# Designing a nanobody against an avidin family protein

The target is an avidin family protein from Nitrosomonas: MSTDFTNWQIFQSNEDVLIIHSTLNGDQLTGTVVTDDEELVGQLNGSVTGTGFGSIADFKIFWDDGSVGSYLGTLDHDIRLVGITFSVDDPVTQETFVSS

The starting nanobody, numbered sequentially like the target, is: QVQLVETGGGLVQPGGSLRLSCTASGFTFSNFAMRWVRQAPGKGLEWLSGINASGEYTTYADSVKGRFTISRDNAKNTLYLQMNSLQPDDTAVYFCAAQEPGTPALRRRKPIREYWGQGTQVTVSS

Co-folded model of the target and the binder:
Amino acid sequence: MSTDFTNWQIFQSNEDVLIIHSTLNGDQLTGTVVTDDEELVGQLNGSVTGTGFGSIADFKIFWDDGSVGSYLGTLDHDIRLVGITFSVDDPVTQETFVSS
Amino acid sequence: QVQLVETGGGLVQPGGSLRLSCTASGFTFSNFAMRWVRQAPGKGLEWLSGINASGEYTTYADSVKGRFTISRDNAKNTLYLQMNSLQPDDTAVYFCAAQEPGTPALRRRKPIREYWGQGTQVTVSS
């Protein structure tokens, strides 16, 4: 379970898994993302506002294929990020996610 | 019939500029993320840049960041690559590709529609 947003994973309701290496500098979250099958690489940029329980994460992953995923979530009591994700080009088709 | 046709390649001197175009037909261009990829002689494919369906977001490989600019005109079904400060190691065949937009997660639940052009040669030589 990641609480410092350095080396962590996202599990999406469609069963995809993202491996994230990031840095949180103040509220600014930046990093690199690889799918667990290593087929796609992306760059993460966004923010985490707050510390601990109730913090709000709002970030995008800019994938090398040109697609962009939006992620909006909150840290729960176990310091897991829980939220929704969707393509910026198709916001009505949403998935849920949880971090670990 | 789906087609992506690259144009604008050619011979240019080091430090020069070229603008590549990729014209799409046979599919709804404005629904697809687009990217540029190149293949140097005897080398594998190298991803260069991507742009989402609306054109709002762009990404670049470190090797071309600051020198290349991707853009699109959805009214003309055309993708562009402005290439500045060209060097001999930019010599390659340049391909455009179209891919149905989405997070990587959507790829596992349905086939990914992907289209490629035939490529245009860019040669940077003095």

Every structure and binding effect described here is predicted by computation rather than measured.

## Step 1: Y57R

Problem: The binder's Y57, in CDR2, lies against target K60, F62, V68 and V88. Does Y57R improve predicted recognition of the target?

Solution: No, predicted recognition worsens sharply, and no reliable binding pose emerges. This largely nonpolar patch probably suits an aromatic ring better than a positive charge, especially beside target K60. The starting design remains the running best.

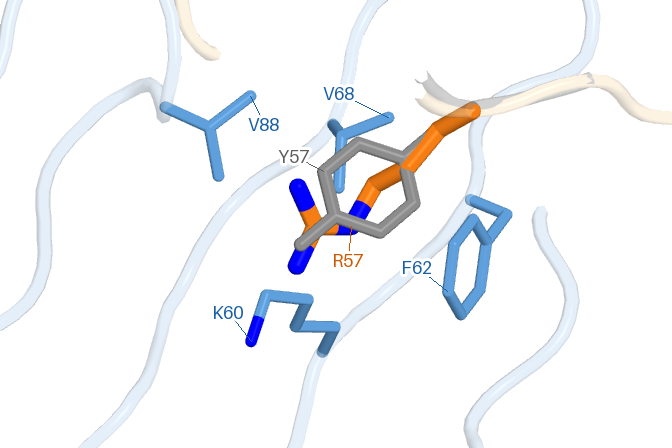
Y57R is overlaid on the earlier pose, with the old side chain gray, the new one orange and target K60, F62, V68 and V88 blue. Only one of the repeated predictions is pictured each time, with dashes for its possible hydrogen bonds; the text follows the consensus of the predictions, so the two can differ.

## Step 2: A105V/R109K

Problem: In the binder's CDR3, A105 grazes target N14 and R109 grazes target E15. Is A105V/R109K bad news for binding?

Solution: No, the prediction is neutral. Binder V105 and the L106 backbone engage target D16, but K109 has no stable partner and R107 leaves target L40. Gains and losses may cancel, and neither mutation is kept.

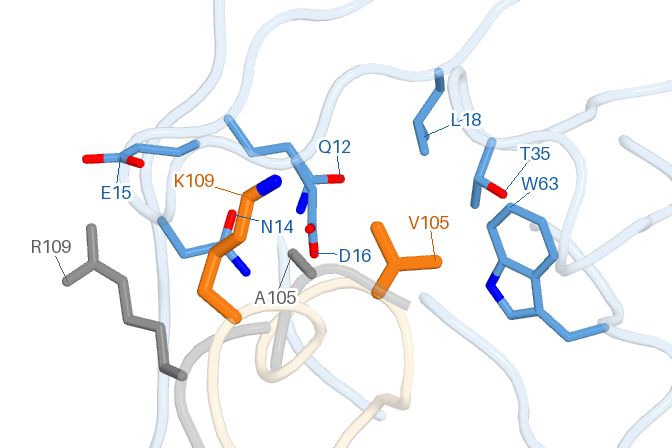
A105V/R109K is shown near target N14, E15 and D16.

## Step 3: N52R/A105G

Problem: The binder's N52, in CDR2, hydrogen-bonds to target D89 and, backbone to backbone, to G66. Binder A105 brushes target N14. After N52R/A105G, is the binder expected to attach better?

Solution: No, it is expected to attach far less well, with no credible pose. Arginine may be too long to replace asparagine despite the nearby acid, though a more flexible CDR3 could also contribute.

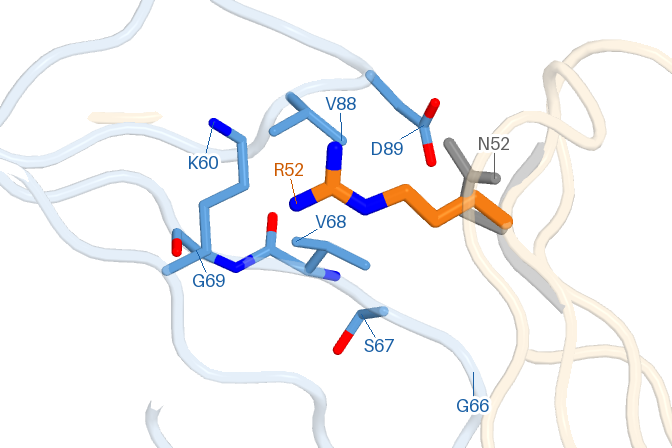
N52R is overlaid on the earlier pose beside target G66 and D89.

## Step 4: R35K/A105L

Problem: The binder's R35, in CDR1, rests against target D65, while A105 only skims target N14. Does R35K/A105L strengthen binding?

Solution: No, predicted binding stays about the same. Binder K35 still meets target D65, and L105 just reaches target S87. Lysine plausibly serves because it preserves the positive charge, while leucine finds little to cover. The pair is set aside.

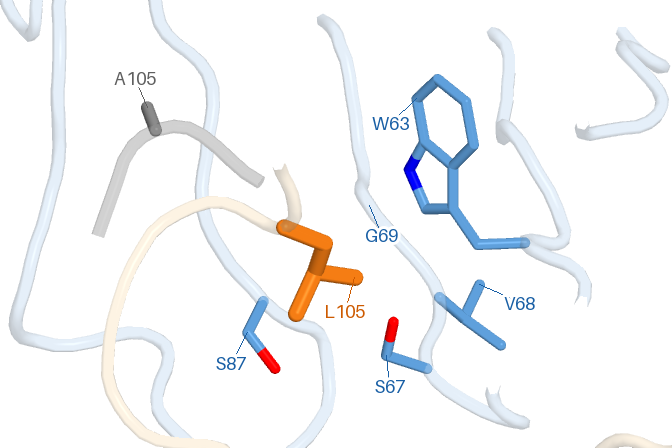
A105L appears near target W63 and S87, with the old binder overlaid on the new pose.

## Step 5: I51Y/R107Y

Problem: The binder's I51, in CDR2, hardly contacts target G66. Its R107, in CDR3, leans on target L40 and forms a salt bridge with D65. True or false: I51Y/R107Y strengthens predicted binding.

Solution: False; predicted binding gets much weaker, and the pose is uncertain. Tyrosine cannot form the salt bridge, and a ring at binder position 51 may disturb CDR2, but this step cannot separate the effects.

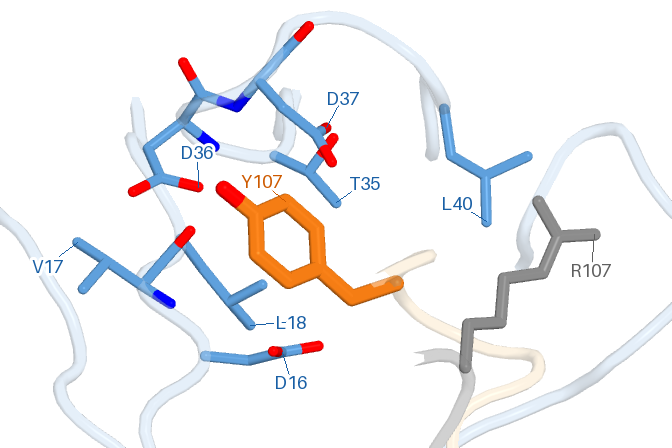
R107Y is overlaid on the earlier pose near target D16, D37 and L40.

## Step 6: R107Y/R109H

Problem: Binder R107 contacts target L40 and D65, while binder R109 brushes target E15. Does R107Y/R109H sacrifice binding strength?

Solution: Yes, predicted strength falls. Binder Y107 lacks the salt bridge and only grazes target L40. New contacts from binder H109 to target E15, and from the L106 backbone to target D16, do not compensate. Removing positive charges probably suits this acidic surface poorly.

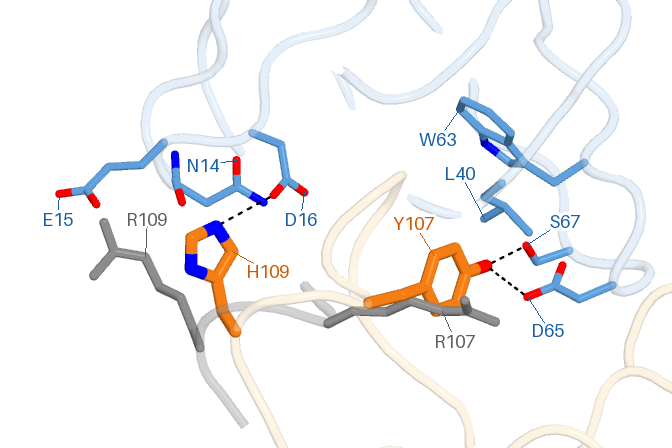
R107Y/R109H is shown with target E15, D16, L40 and D65.

## Step 7: M34R

Problem: The binder's M34, in CDR1, has marginal contact with target D65 and G66. Does M34R confer improved recognition?

Solution: No; predicted recognition is essentially unaffected. Binder R34 is just as peripheral, so its charge probably has little chance to help. Elsewhere, binder R109 settles against target E15 and R107 leaves target L40. The starting design is still the running best.

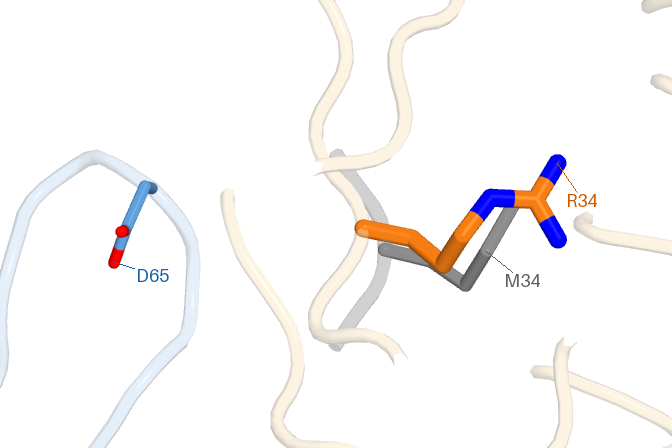
M34R is shown with target D65.

## Step 8: T103G/A105V

Problem: In CDR3, binder T103 lightly touches target W63, G69 and S87, and binder A105 skims target N14. Is T103G/A105V bad news for binding?

Solution: No, good news: predicted binding rises, and this becomes the running best. Binder V105 lies against target T85 and F86, with backbone hydrogen bonds to Q12 and N14. The binder's P104 backbone also bonds to target Q12, while G103 grazes target D16 and R107 leaves target L40.

Glycine may let the loop bend so that valine reaches a new surface. A105V brings no gain alongside R109K in step 2, so context seems to matter, but neither mutation is tested alone.

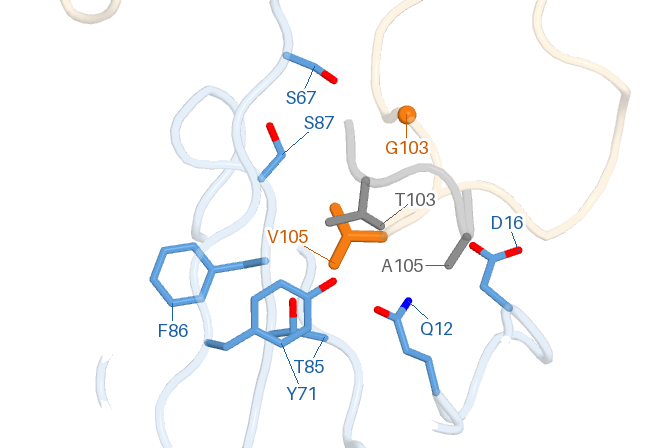
T103G/A105V is shown with target Q12, D16, T85 and F86.

## Step 9: Q99S/P104H

Problem: In CDR3, binder Q99 touches target D65. Binder P104 rests on target T35 and L40, and its backbone bonds to Q12 and N14. After Q99S/P104H, does the binder attach better?

Solution: Yes, it is predicted to attach better, and both mutations are carried forward. Binder S99 still touches target D65, whereas H104 has no consistent partner. The new contacts come from binder L106, which covers target T85 and F86 and makes a backbone hydrogen bond to N14, as V105 moves to target W63. Removing a rigid proline, shortening residue 99, or both may let the loop resettle.

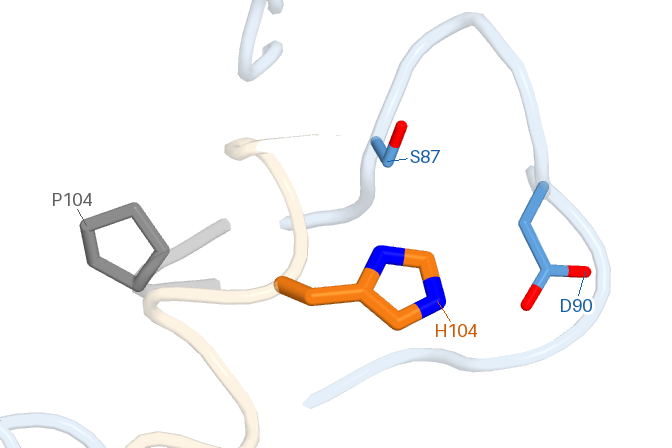
P104H appears near target S87 and D90, with the old binder overlaid on the new pose.

## Step 10: T59L/V105N

Problem: Binder T59, in CDR2, sits against target F62, and binder V105 against target W63. Does T59L/V105N strengthen binding?

Solution: No, computed binding stays about the same. Binder L59 meets target Q43 as well as F62. Binder N105 hydrogen-bonds to target T85 and, through its backbone, to Q12 and N14. Binder H104 picks up target W63, but L106 leaves target T85 and F86. This looks like an even trade, and the pair is dropped.

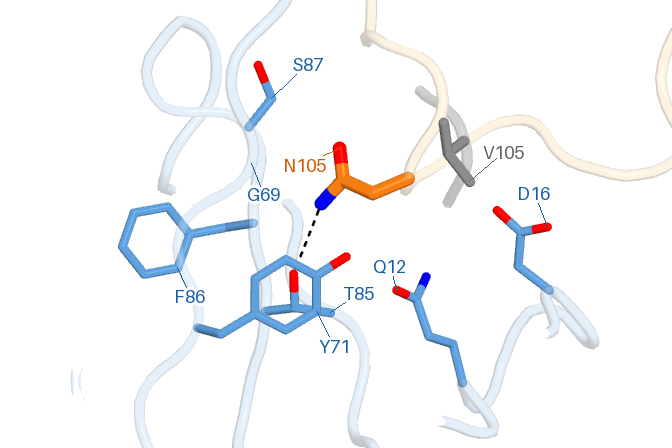
V105N is shown with target Q12, T85 and F86.

## Step 11: V105I

Problem: Binder V105 touches target W63, and isoleucine is one carbon larger. True or false: V105I strengthens binding.

Solution: False; predicted binding is essentially unchanged, so valine stays. Binder I105 bonds through its backbone to target N14 and takes over target T85, F86 and E95 from binder L106. Binder H104 gains target W63, G69 and a hydrogen bond to T85. Neighboring nonpolar residues apparently swap roles with no net benefit.

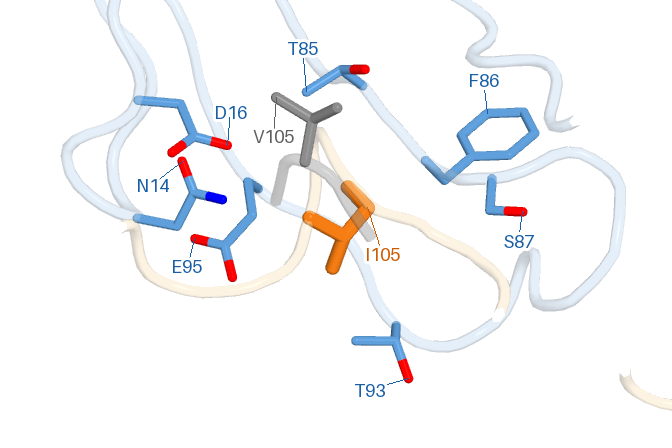
V105I is shown with target N14, T85, F86 and E95.

## Step 12: T59W/S99R

Problem: Binder T59 lies against target F62, and binder S99 against target D65. Does T59W/S99R sacrifice binding strength?

Solution: Yes, predicted strength drops steeply, and no dependable pose remains. Tryptophan near an aromatic ring and arginine near an acid are chemically plausible, but both are much larger than the residues they replace. Either could crowd the interface.

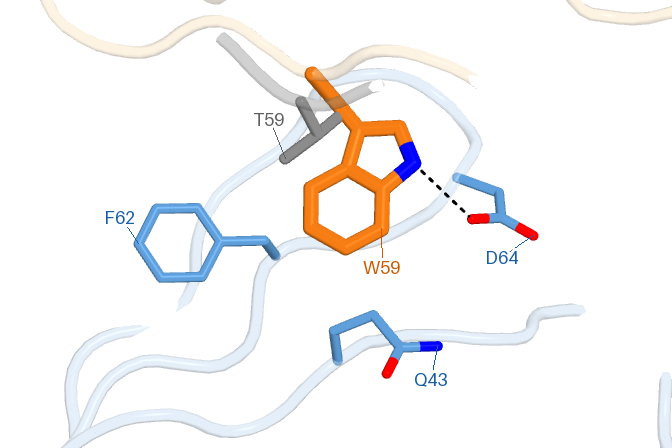
T59W is shown with target Q43, F62 and D64.

## Step 13: Y57R/G102Y

Problem: Binder Y57 covers target K60, F62, V68 and V88, while G102, in CDR3, has no lasting target contact. Does Y57R/G102Y improve recognition?

Solution: No, predicted recognition is far worse, and the binder cannot be placed reliably. Y57R does similar damage alone in step 1 and could explain the loss, leaving the effect of G102Y unknown.

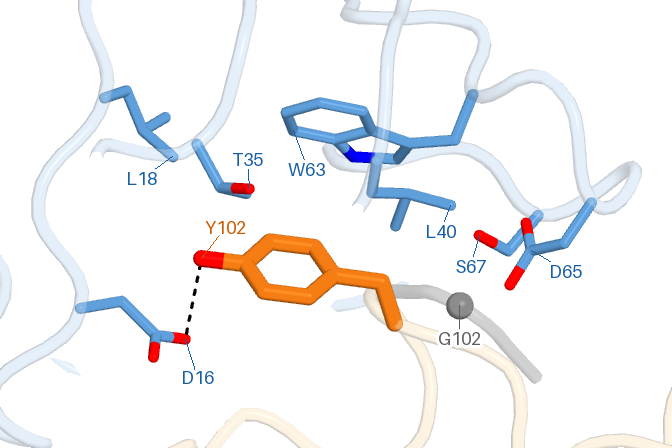
G102Y is shown with target L40, W63, D65 and S67.

## Step 14: R108K

Problem: The binder's R108, in CDR3, only brushes target N14 and E15. Is R108K bad news for binding?

Solution: No, good news: predicted binding rises, and R108K joins the running best. Binder K108 nestles against target N14 and D16. Binder H104 gains target W63 and backbone hydrogen bonds to Q12 and N14, while V105 leaves target W63 and L106 releases target N14 and T85. Lysine keeps the charge with a smaller tip, which may fit this acidic edge better and let the loop shift.

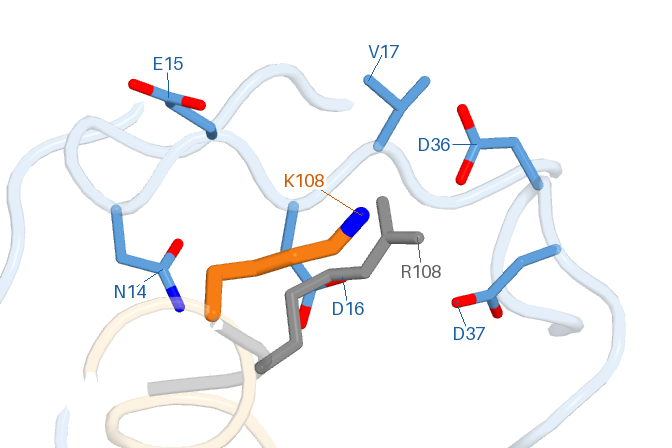
R108K is shown with target N14, E15 and D16.

## Step 15: R35Y

Problem: Binder R35 rests against target D65. After R35Y, does the binder attach better than before?

Solution: No, it is predicted to attach far less well. Binder Y35 still touches target D65 and S99 gains a hydrogen bond to it, but binder R107 loses target L40 and a salt bridge to E39. Since lysine is tolerated in step 4, a positive charge near target D65 probably matters more than contact alone.

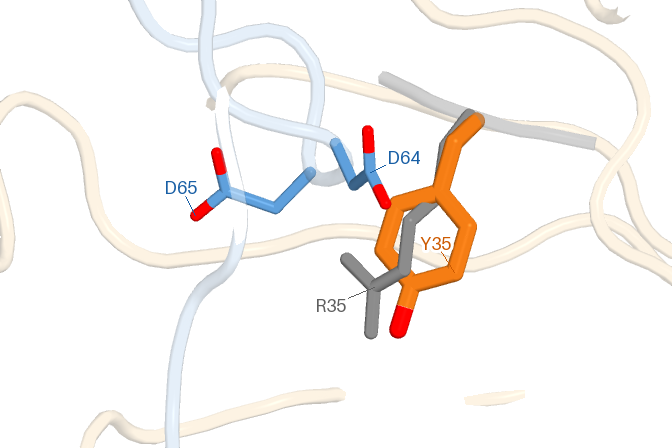
R35Y is shown with target D64 and D65.

## Step 16: N52Y

Problem: Binder N52 hydrogen-bonds to target D89 and pairs with the backbone of target G66. Does N52Y strengthen binding?

Solution: No, predicted binding gets much weaker, with no convincing pose. This single mutation isolates the position's importance. Tyrosine, like arginine earlier, probably cannot reproduce the short reach and bonding geometry of asparagine.

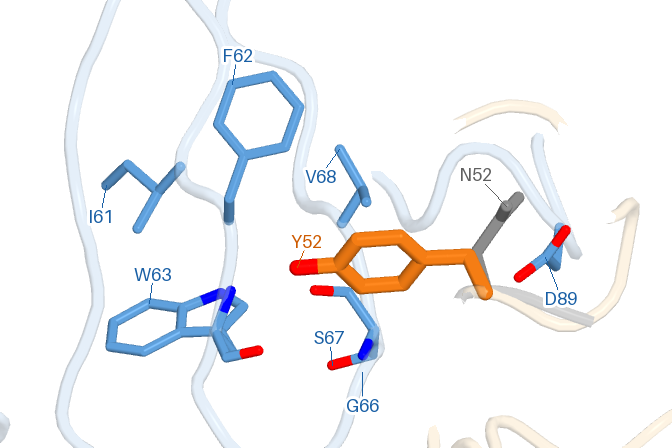
N52Y is overlaid on the earlier pose near target G66, V68 and D89.

## Step 17: M34K/V105Y

Problem: Binder M34 grazes target D65 and G66. Binder V105 now lies against target F86 and E95, with a backbone hydrogen bond to N14. True or false: M34K/V105Y strengthens binding.

Solution: False; predicted binding gets far weaker. Binder K34 stays peripheral, while Y105 spreads over target G69, T85, F86 and S87 and hydrogen-bonds to T85. Binder H104 switches its hydrogen bond from target T85 to W63, and R107 leaves target L40. The large ring may displace its neighbors, though M34K cannot be excluded as a cause.

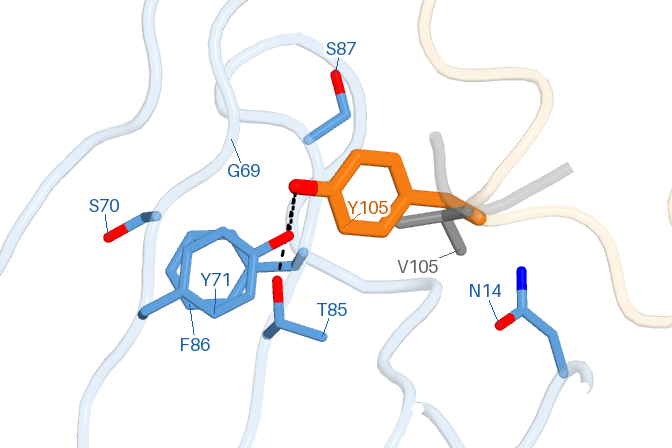
V105Y is shown with target G69, T85, F86 and S87.

## Step 18: S54D/H104L

Problem: Binder S54, in CDR2, bonds through its backbone to target D89. Binder H104 touches target W63, Y71 and S87 and hydrogen-bonds to Q12, N14 and T85. Does S54D/H104L sacrifice binding strength?

Solution: Yes, much predicted strength is lost. Binder D54 puts a negative charge beside target D89, L104 merely skims target Q12, N14 and D16, and R107 loses target L40. Charge repulsion and the loss of histidine's contacts are both plausible causes.

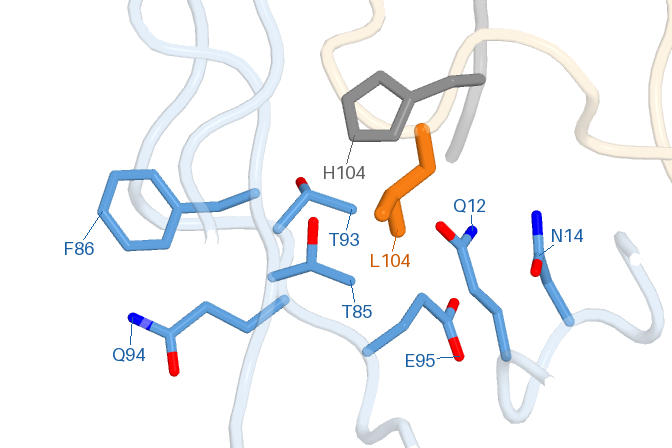
H104L is shown with target Q12, N14 and T85.

## Step 19: N52S/R109K

Problem: Binder N52 bonds to target G66 and D89. Binder R109 now touches target N14 and forms a salt bridge with E95. Does N52S/R109K confer improved recognition?

Solution: No, predicted recognition worsens greatly. Binder K109 preserves arginine's contacts, whereas S52 keeps the backbone bond to target G66 but loses D89. The likelier cause is that serine is too short to reach that acid.

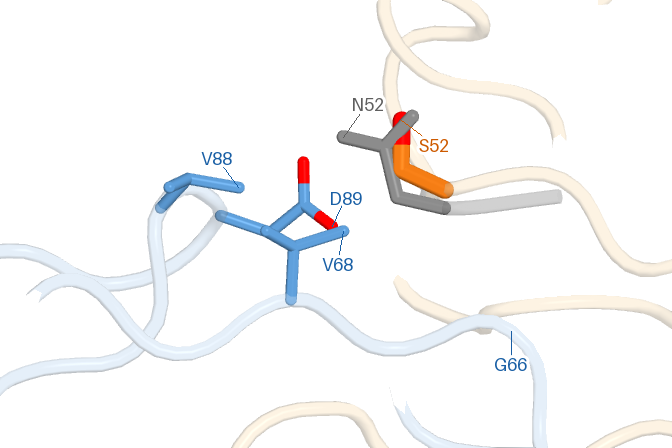
N52S is shown with target G66, V68, V88 and D89.

## The final design: Q99S/T103G/P104H/A105V/R108K

The overall best is the design from step 14, which has a confidently modelled interface and far better predicted binding than the start.

Its sequence is: QVQLVETGGGLVQPGGSLRLSCTASGFTFSNFAMRWVRQAPGKGLEWLSGINASGEYTTYADSVKGRFTISRDNAKNTLYLQMNSLQPDDTAVYFCAASEPGGHVLRKRKPIREYWGQGTQVTVSS

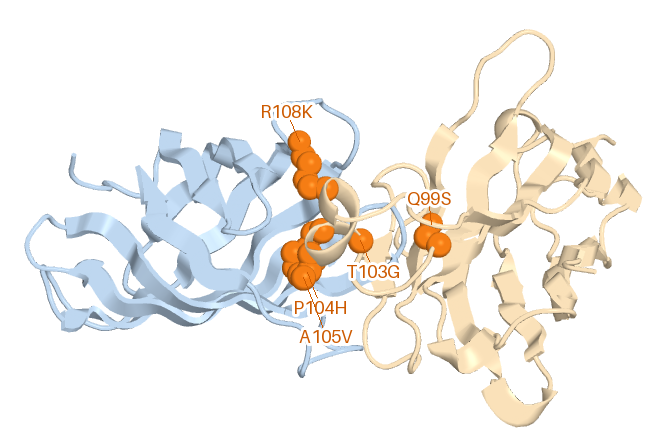
The final complex has the target in pale blue, the binder in pale orange and the mutated side chains as orange spheres.

## What this target wants from a binder

In the binder's CDR2, the predictions favor an aromatic Y57 on target K60, F62, V68 and V88, and asparagine at position 52 to meet target G66 and D89. The backbones of binder A53 and S54 also hold target D89. Threonine or leucine appears acceptable at position 59. Nearby, the predictions favor a positive residue at binder position 35 beside target D65, while framework W47, never varied, contacts target D64.

In CDR3, they favor small S99 and G103 together with H104, which combines hydrogen bonds with contact to target W63 and Y71. A modestly sized side chain, such as valine, suits binder position 105. Positive R107, K108 and R109 then face the target's acidic D16, D37, E39 and E95, with lysine preferred at 108.

The predictions argue most directly against binder mutations Y57R, N52Y and R35Y. Paired mutations also suggest avoiding serine or arginine at 52, an acid at 54, leucine at 104, loss of charge at 107, and very large side chains at 59, 99 or 105.